Interviewer: A phenylalanine on a helix of our target, an acyl-CoA thioesterase, meets a cluster of aromatic rings from a 68-residue minibinder.

The target sequence is: MINEIDIFIAVAQPWMCDEFGHMNRRFYAAMFDDATLVVLRFLDVDDRQGSLGWADVRTETDFRAEVSAGTILKIRSSVTKIGRSSVTIRHVMTNSSNGETAAVESCVSVRFNLQRRESSELGAAVVTRAELLFAA

The binder starts as: MSGEQREFKEEFRRFLEAILIKKVRRERRALRSGAITREIFEAFLRVVAEIVASYGGNPEEVFRAAAS

In silico complex, binder last:
């Protein structure tokens, strides 16, 4: 059963950190954005002509622990809601050495027709893949 | 595990491995430039190996591909 996946790994580089050696919030956001992109690329199976995209319309982030320079981070991701035109993706960032949750993010992404500049319904193939990642 | 879930797991493994190969190359460059230590790089590789193995992959194949 595949309902949560480890889809992202990164090292907290020293240059991402402040004078106390703690990773700045913007790098949490950048890593979560990259994780969202990975999930969406995997869902994107019904657009062979390149006419569809995704628009991120809502993001909520809870910061739970500081991340020190040199920390190896994983992001485990799942789909928590499948709407008519949208998916909600949950990301959990953990410190790989001790399993501590560093942050959690929820992101709502809307399927979008690039030419018509409007939302589009999720295709059946996209829904099927999103359901395989579903974790309520 | 259904046949659909098995096919999904295999397709996802290949997709994930392509991403992990790029990540290994990136962190190797960071090691060579001095941005991370050898100890951090080796710990990173162990985590990559754990992820690859969890989806039924062979970590050595990923590392070989990343070295090419």
């Amino acid at each position: 059963m595949i309902n949560e996946i480890d889809i992202f790994i990164a090292v907290a580089q020293p240059w991402m950190c402040d004078e106390f050696g703690h990773m700045n919030r913007r790098f949490y956001a950048a890593m979560f954005d990259d994780a969202t992109l990975v999930v969406l690329r995997f869902l994107d199976v019904d657009d062979r002509q390149g006419s569809l995209g995704w628009a991120d319309v809502r993001t909520e982030t809870d910061f739970r622990a500081e991340v020190s320079a040199g920390t190896i981070l994983k992001i485990r991701s799942s789909v928590t809601k499948i709407g008519r035109s949208s998916v909600t993706i949950r990301h959990v960032m953990t410190n790989s050495s001790n399993g501590e949750t560093a942050a959690v993010e929820s992101c709502v992404s809307v399927r979008f027709n690039l030419q018509r500049r409007e939302s589009s319904e999720l295709g059946a193939a996209v829904v099927t893949r999103a359901e395989l990642l579903f974790a309520a | 595990m259904s046949g659909e879930q098995r096919e999904f797991k295999e397709e996802f493994r290949r997709f994930l491995e392509a991403i992990l190969i790029k990540k290994v190359r990136r962190e190797r460059r960071a090691l060579r430039s001095g941005a991370i230590t050898r100890e951090i790089f080796e710990a990173f590789l162990r985590v990559v190996a754990e992820i690859v193995a969890s989806y039924g992959g062979n970590p050595e194949e990923v590392f070989r591909a990343a070295a090419s």

How do they fit together?

Designer: That residue is target F42. The binder's first helix covers it and nearby I7 and V38, while the second lies against target strand residues including I9, V11 and I72. Every structure and outcome here reflects a model's prediction, and none is a laboratory measurement.

Interviewer: Substitutions are always in the binder, and the partners we name are the target's. The first step is K9I/F44D, where K9 touches I2 and F44 covers I9, V11 and I72. What happens?

Designer: It scores far below the start, and the model cannot place the binder with confidence. Putting a charged aspartate against a hydrophobic strand surface is a plausible cause, though K9I may contribute.

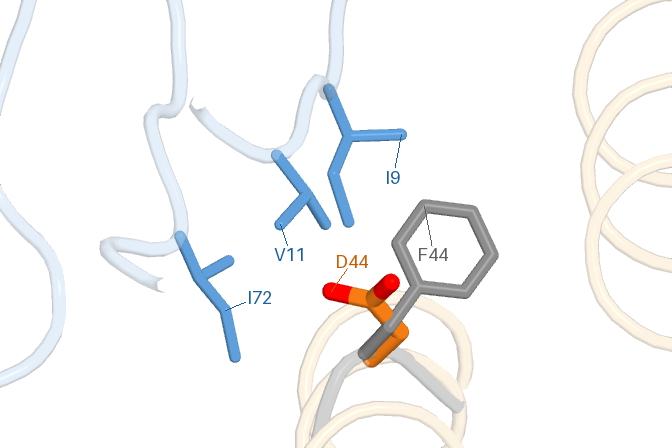
F44D beside target I9, V11 and I72, with the old side chain gray, the new one orange and target residues blue. The close-ups each come from a single predicted structure, whose polar contacts are dashed; some don't hold up in repeat predictions, and the text doesn't count them.

Interviewer: What about F15W/L16V/A30E/I51L? F15 rests on target V38, R41 and F42, L16 on I7, and I51 on D6, I9 and K74, while A30 grazes Q13.

Designer: The combination is expected to hurt. W15 and V16 keep the same partners and E30 reaches Q13, but L51 loses K74. Fit may matter, although no single substitution can be blamed.

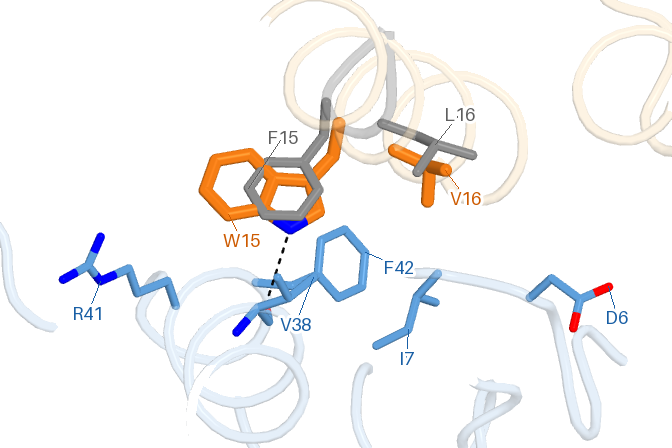
F15W and L16V with target I7, V38, R41 and F42.

Interviewer: And F15Y alone, changing that ring over V38, R41 and F42?

Designer: It is predicted to bind better and becomes the parent sequence, the design that further substitutions build on. Tyrosine retains those contacts and hydrogen-bonds to the backbone of target V38. Its hydroxyl probably adds a polar anchor without sacrificing ring packing.

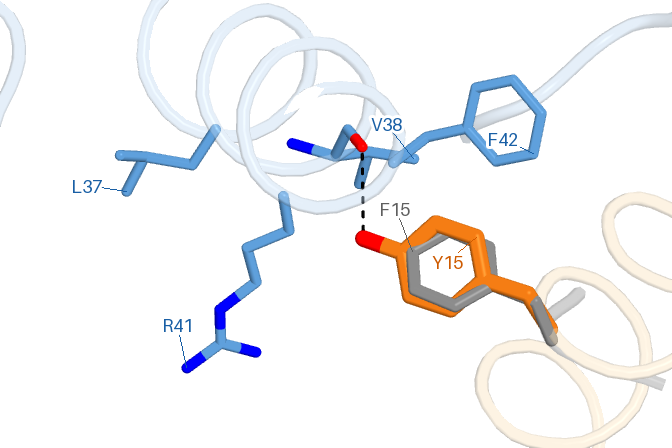
F15Y with target L37, V38, R41 and F42.

Interviewer: In F12H/I40Q, F12 starts against target I2, I7, F42 and L133, and I40 against V11 and G70. How does that compare?

Designer: It scores about level and is not kept. H12 touches I5 and F42 and hydrogen-bonds to the D6 backbone, while Q40 only skims G70. The new bond may offset lost packing and the loss of binder Y15's hydrogen bond.

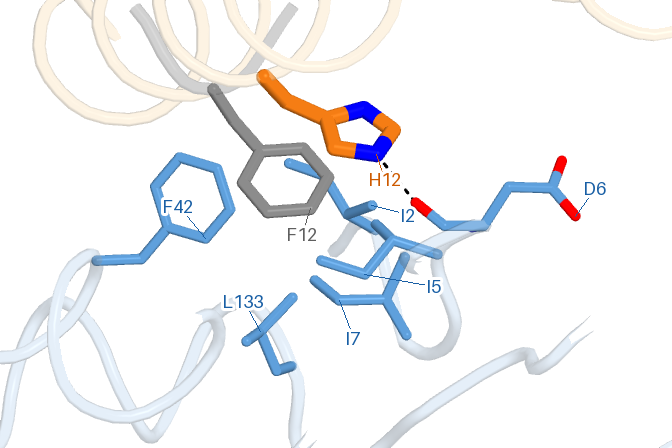
F12H with target I5, D6, I7 and F42.

Interviewer: Take L16F/L20M/I36Y/Y55W. L16 touches target I7 and Y55 touches I5, with L20 just reaching I9, and I36 brushing V11 and Q13.

Designer: This variant is less likely to bind, by the model. F16 keeps I7, M20 and Y36 settle against their neighbours, and W55 trades I5 for a bond to the D6 backbone. These contacts don't explain the decline.

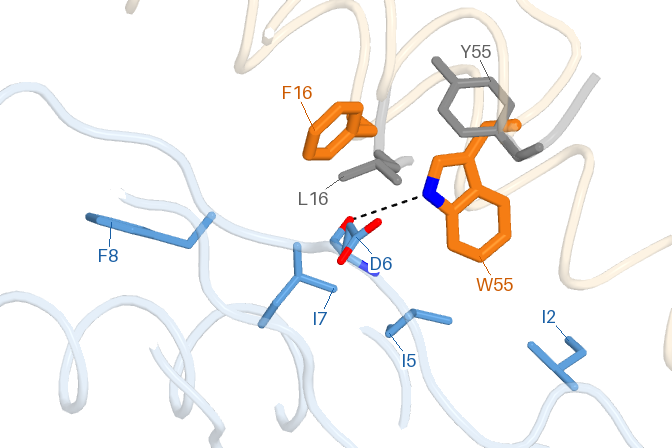
L16F and Y55W with target I5, D6 and I7.

Interviewer: F12M/Y15L/F44K/V47F alters both helices. F12 and Y15 share target F42, while F44 and V47 share I9 and I72. The result?

Designer: It is predicted to bind far worse, with no reliable placement on the target. As with F44D, a charge replaces a ring on the hydrophobic strands, which seems unfavourable, but the other substitutions could matter too.

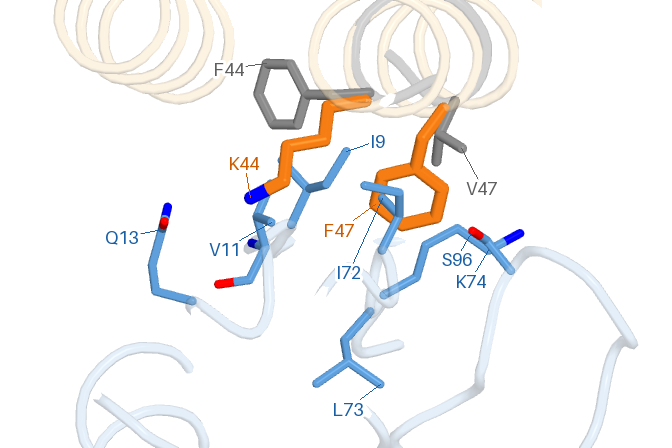
V47F and F44K, laid onto the earlier design's pose, near target I9, V11, I72 and K74.

Interviewer: What does E11Y/F12L do? E11 forms a salt bridge with target R129, and F12 touches I2, I7, F42 and L133.

Designer: The pair scores below the parent sequence. Y11 meets F42 but gives up the salt bridge, and L12 touches only I5 and F42. Leucine may fill this hydrophobic patch less fully than phenylalanine does.

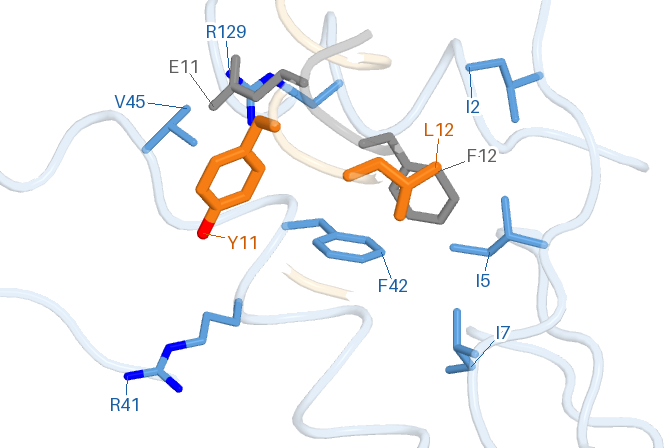
F12L and E11Y with target I5, I7, F42 and R129.

Interviewer: And E11Q/L16M, at that same salt bridge and the leucine on target I7?

Designer: Together they are expected to help, and both carry forward. Q11 only grazes F42 and R129, but M16 spans I7 and V38, and binder Y55 bonds to the D6 backbone. Flexible methionine may suit the space between the target's strand and helix, though its effect isn't isolated.

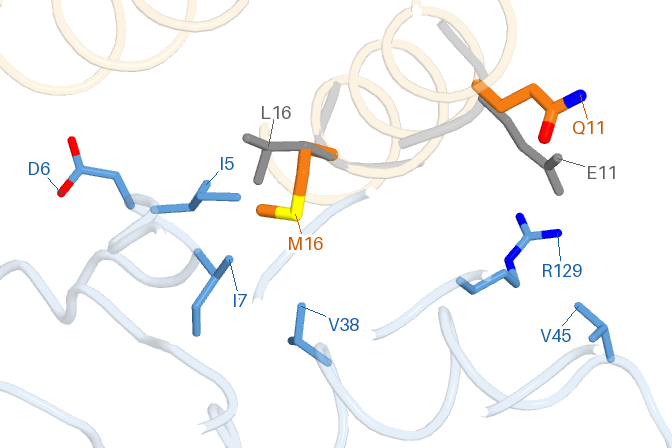
L16M and E11Q with target I7, V38 and R129.

Interviewer: Next is K9R/M16Y. K9 now has no steady partner, and M16 holds target I7 and V38.

Designer: That step scores far below the parent sequence. R9 hardly reaches I2, while Y16 leaves V38, lies against D6 and I7, and bonds to the backbone of target F8. A rigid ring may fit poorly here despite that bond.

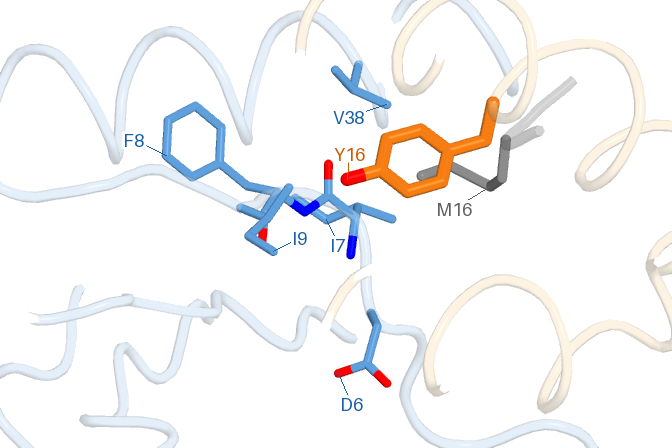
M16Y with target D6, I7, F8 and V38.

Interviewer: How about Q5N/F44Y, with Q5 on target L132 and F44 on I9, V11 and I72?

Designer: Predicted binding hardly changes, so the parent sequence stays. N5 keeps L132, and Y44 holds the same patch plus A10. The strands apparently accept either aromatic ring.

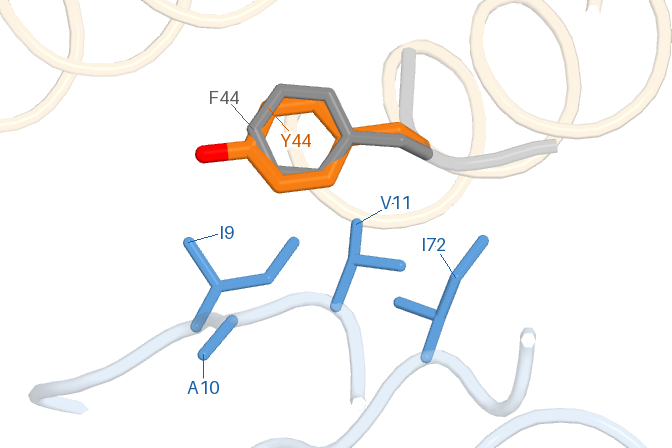
F44Y with target I9, A10, V11 and I72.

Interviewer: Consider F8L/Q11E/E27Q/I51M. Binder F8 touches F42, R129, L132 and L133, and Q11 grazes F42 and R129. E27 meets V11, and I51 meets D6, I9 and K74.

Designer: This version is more likely to bind, by the model, and becomes the parent sequence. E11 restores the R129 salt bridge, M51 adds target F8, L8 drops L133, and Q27 loosens from V11. Binder E4 now meets L132, and Q5 bonds to that residue's backbone. The smaller leucine may let the helix settle, but the credit belongs to the group.

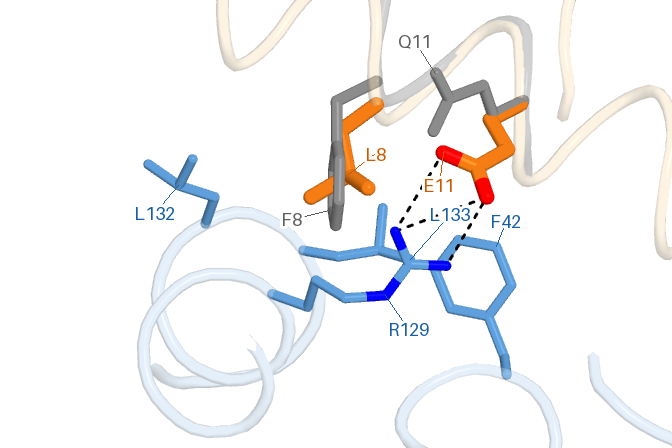
F8L and Q11E with target F42, R129, L132 and L133.

Interviewer: What of L8I/K9R/A30K/V62F? L8 sits on target F42, R129 and L132, K9 brushes L133, and the others lack steady partners.

Designer: It scores much the same and is set aside. Binder I8 keeps leucine's partners, R9 bonds to the A135 backbone, K30 skims Q13, and F62 stays unengaged. Similar aliphatic side chains seem interchangeable at position 8.

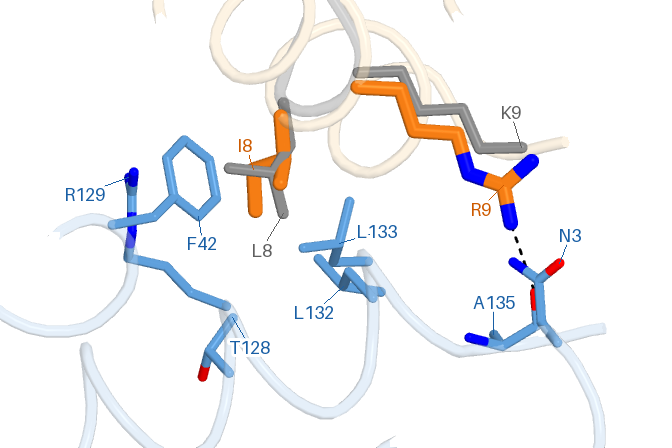
L8I and K9R with target F42, R129, L132 and A135.

Interviewer: Q5W/L8W/A43V/E50W changes that leucine too, along with Q5, bonded to target L132. A43 and E50 lightly touch I72 and K74, respectively.

Designer: These substitutions are expected to hurt. W5 touches L132 without the hydrogen bond, W8 swaps R129 for L133, V43 meets I72, and W50 finds no partner. Bulk may displace the first helix, since binder E4, F12 and M16 also lose contacts.

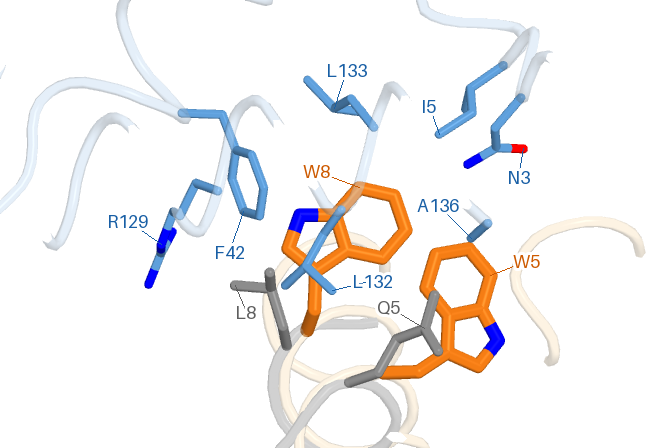
L8W and Q5W with target F42, R129, L132 and L133.

Interviewer: And L8P/F12H/Y15F/E50K? L8, F12 and Y15 surround target F42, Y15 bonds to V38, and E50 grazes K74.

Designer: By the model, it is far less likely to bind. P8 retains only L132, H12 loses I7 and L133, F15 cannot make the hydroxyl's bond, and K50 has no steady contact. Proline may also distort the helix. F12H appears in an earlier neutral step, so it is unlikely to explain everything.

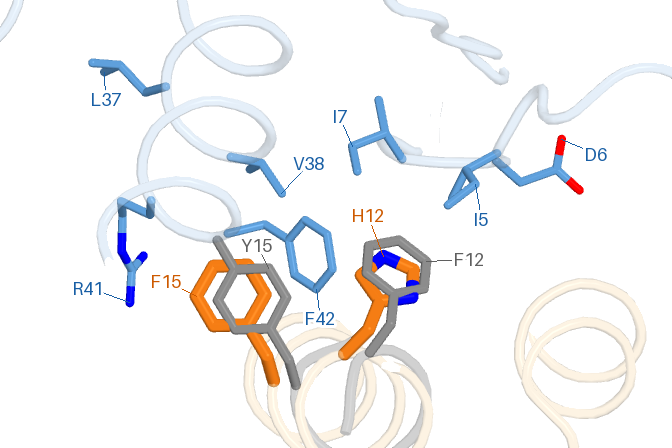
F12H and Y15F with target I5, I7, V38 and F42.

Interviewer: What follows from I40V alone, against target V11 and G70?

Designer: The prediction is essentially unchanged, and I40 stays. Valine reaches both partners, suggesting that isoleucine's extra carbon adds little.

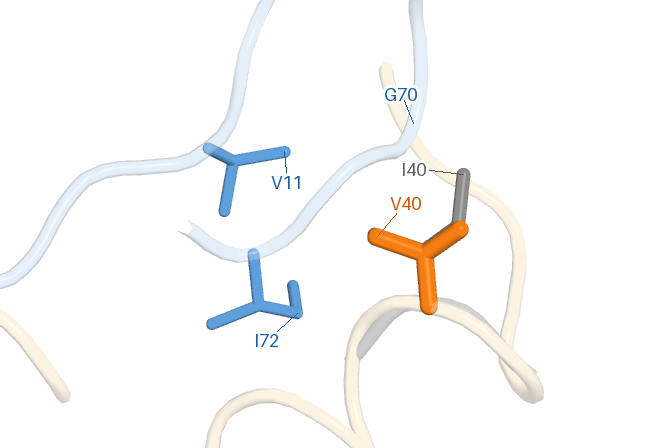
I40V with target V11, G70 and I72.

Interviewer: In L8Y/F12R/A35E/V48S, L8 and F12 flank target F42, while A35 just reaches Q13 and V48 brushes I9. How does it fare?

Designer: It is predicted to bind worse. Y8 leaves F42, R12 loses I7 and L133, and S48 still skims I9. E35 hydrogen-bonds to target Q13 and W15, but those gains at the edge probably cannot repay disrupted hydrophobic packing.

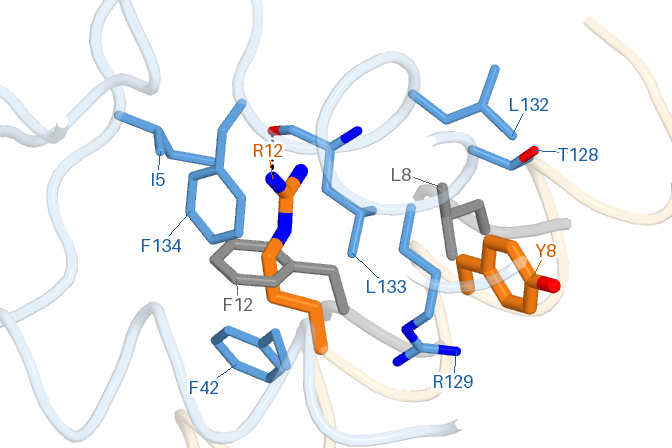
F12R and L8Y with target I5, F42, R129 and L133.

Interviewer: Then L8W/E11K/Y15A/A43Y? L8, E11 and Y15 all touch target F42, with E11 paired to R129 and Y15 bonded to V38. A43 grazes I72.

Designer: It scores below the parent sequence. W8 meets F42, V45 and R129, and Y43 bonds to the S96 backbone, but K11 and A15 lose steady contact. Alanine probably leaves a gap, and lysine may repel R129.

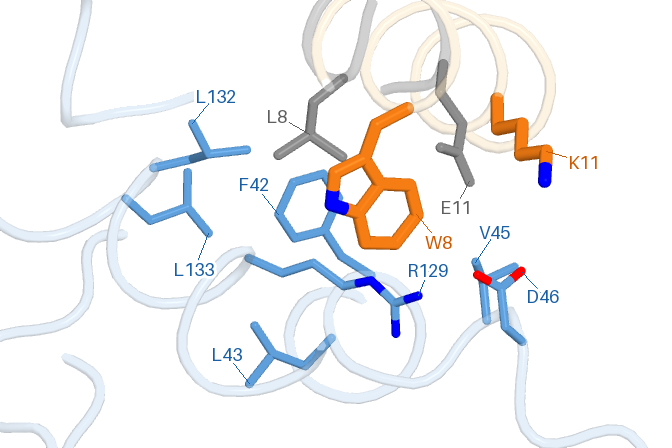
L8W and E11K with target F42, V45 and R129.

Interviewer: What does M16Y do by itself, where methionine spans target I7 and V38?

Designer: It is expected to hurt. Y16 keeps both partners and bonds to the backbones of target I7 and F8, while binder M51 loses target F8. The ring may crowd this space, which would fit the poorer variants carrying F16 or Y16 earlier.

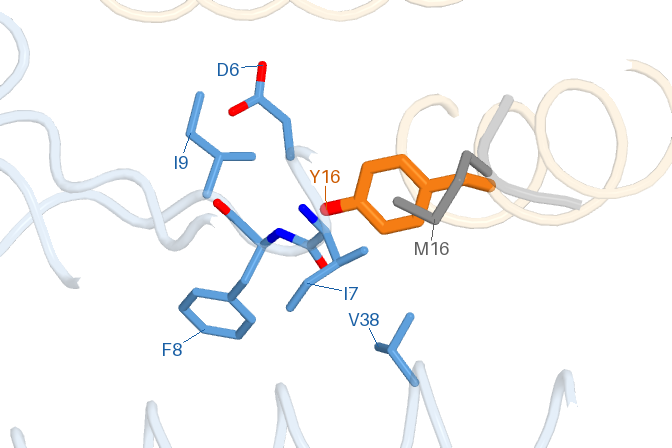
M16Y with target I7, F8, I9 and V38.

Interviewer: And L8W/Y15I, with L8 on target F42, R129 and L132, and Y15 on V38 and F42?

Designer: The model makes this one less likely to bind. W8 adds I2, but I15 touches only R41, and binder Q5 loses its bond to L132. Either the missing tyrosine or the bulky tryptophan could be responsible.

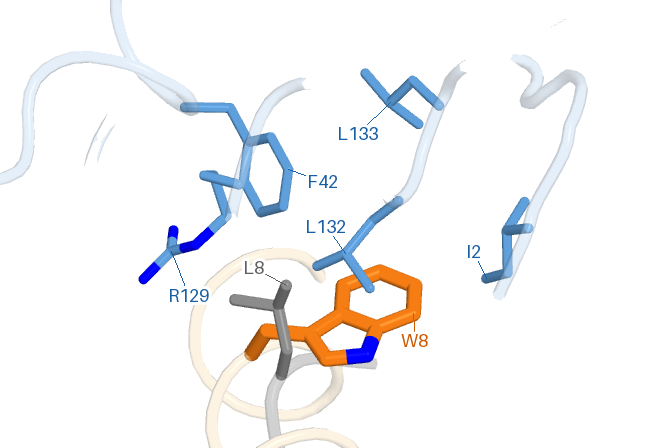
L8W with target I2, F42, R129 and L132.

Interviewer: Which design comes out best overall?

Designer: The one carrying F8L/F15Y/L16M/E27Q/I51M, with position 11 back at glutamate. It is predicted to bind far better than the start, and the model is confident in its interface.

Its sequence is: MSGEQRELKEEFRRYMEAILIKKVRRQRRALRSGAITREIFEAFLRVVAEMVASYGGNPEEVFRAAAS

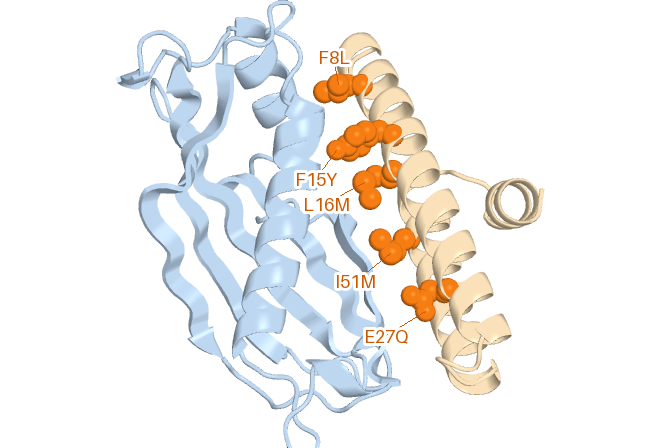
The whole final complex, with the target pale blue, the binder pale orange and side chains that differ from the start as orange spheres.

Interviewer: So what does this target want from a binder?

Designer: The predictions favor hydrophobic cover around target F42, supported by hydrogen bonds to the target backbone. On the binder's first helix, the clearest preference is tyrosine at 15, bonding to V38. Evidence from combined substitutions supports leucine or isoleucine at 8, phenylalanine at 12 and flexible methionine at 16. Binder Q5 bonds to L132 and E11 pairs with R129, although one improved design does without that salt bridge.

Along the target strands, the favored design uses binder K23 and Y55 for backbone bonds, with V47 and M51 for packing. Phenylalanine or tyrosine suits position 44, and isoleucine or valine suits 40.

The predictions argue against tyrosine at 16. Less directly, they disfavor a charge at 44, arginine at 12, proline or tryptophan at 8, and removing the ring at 15. Extra contacts at the edges are not expected to make up for a poor fit at these central positions.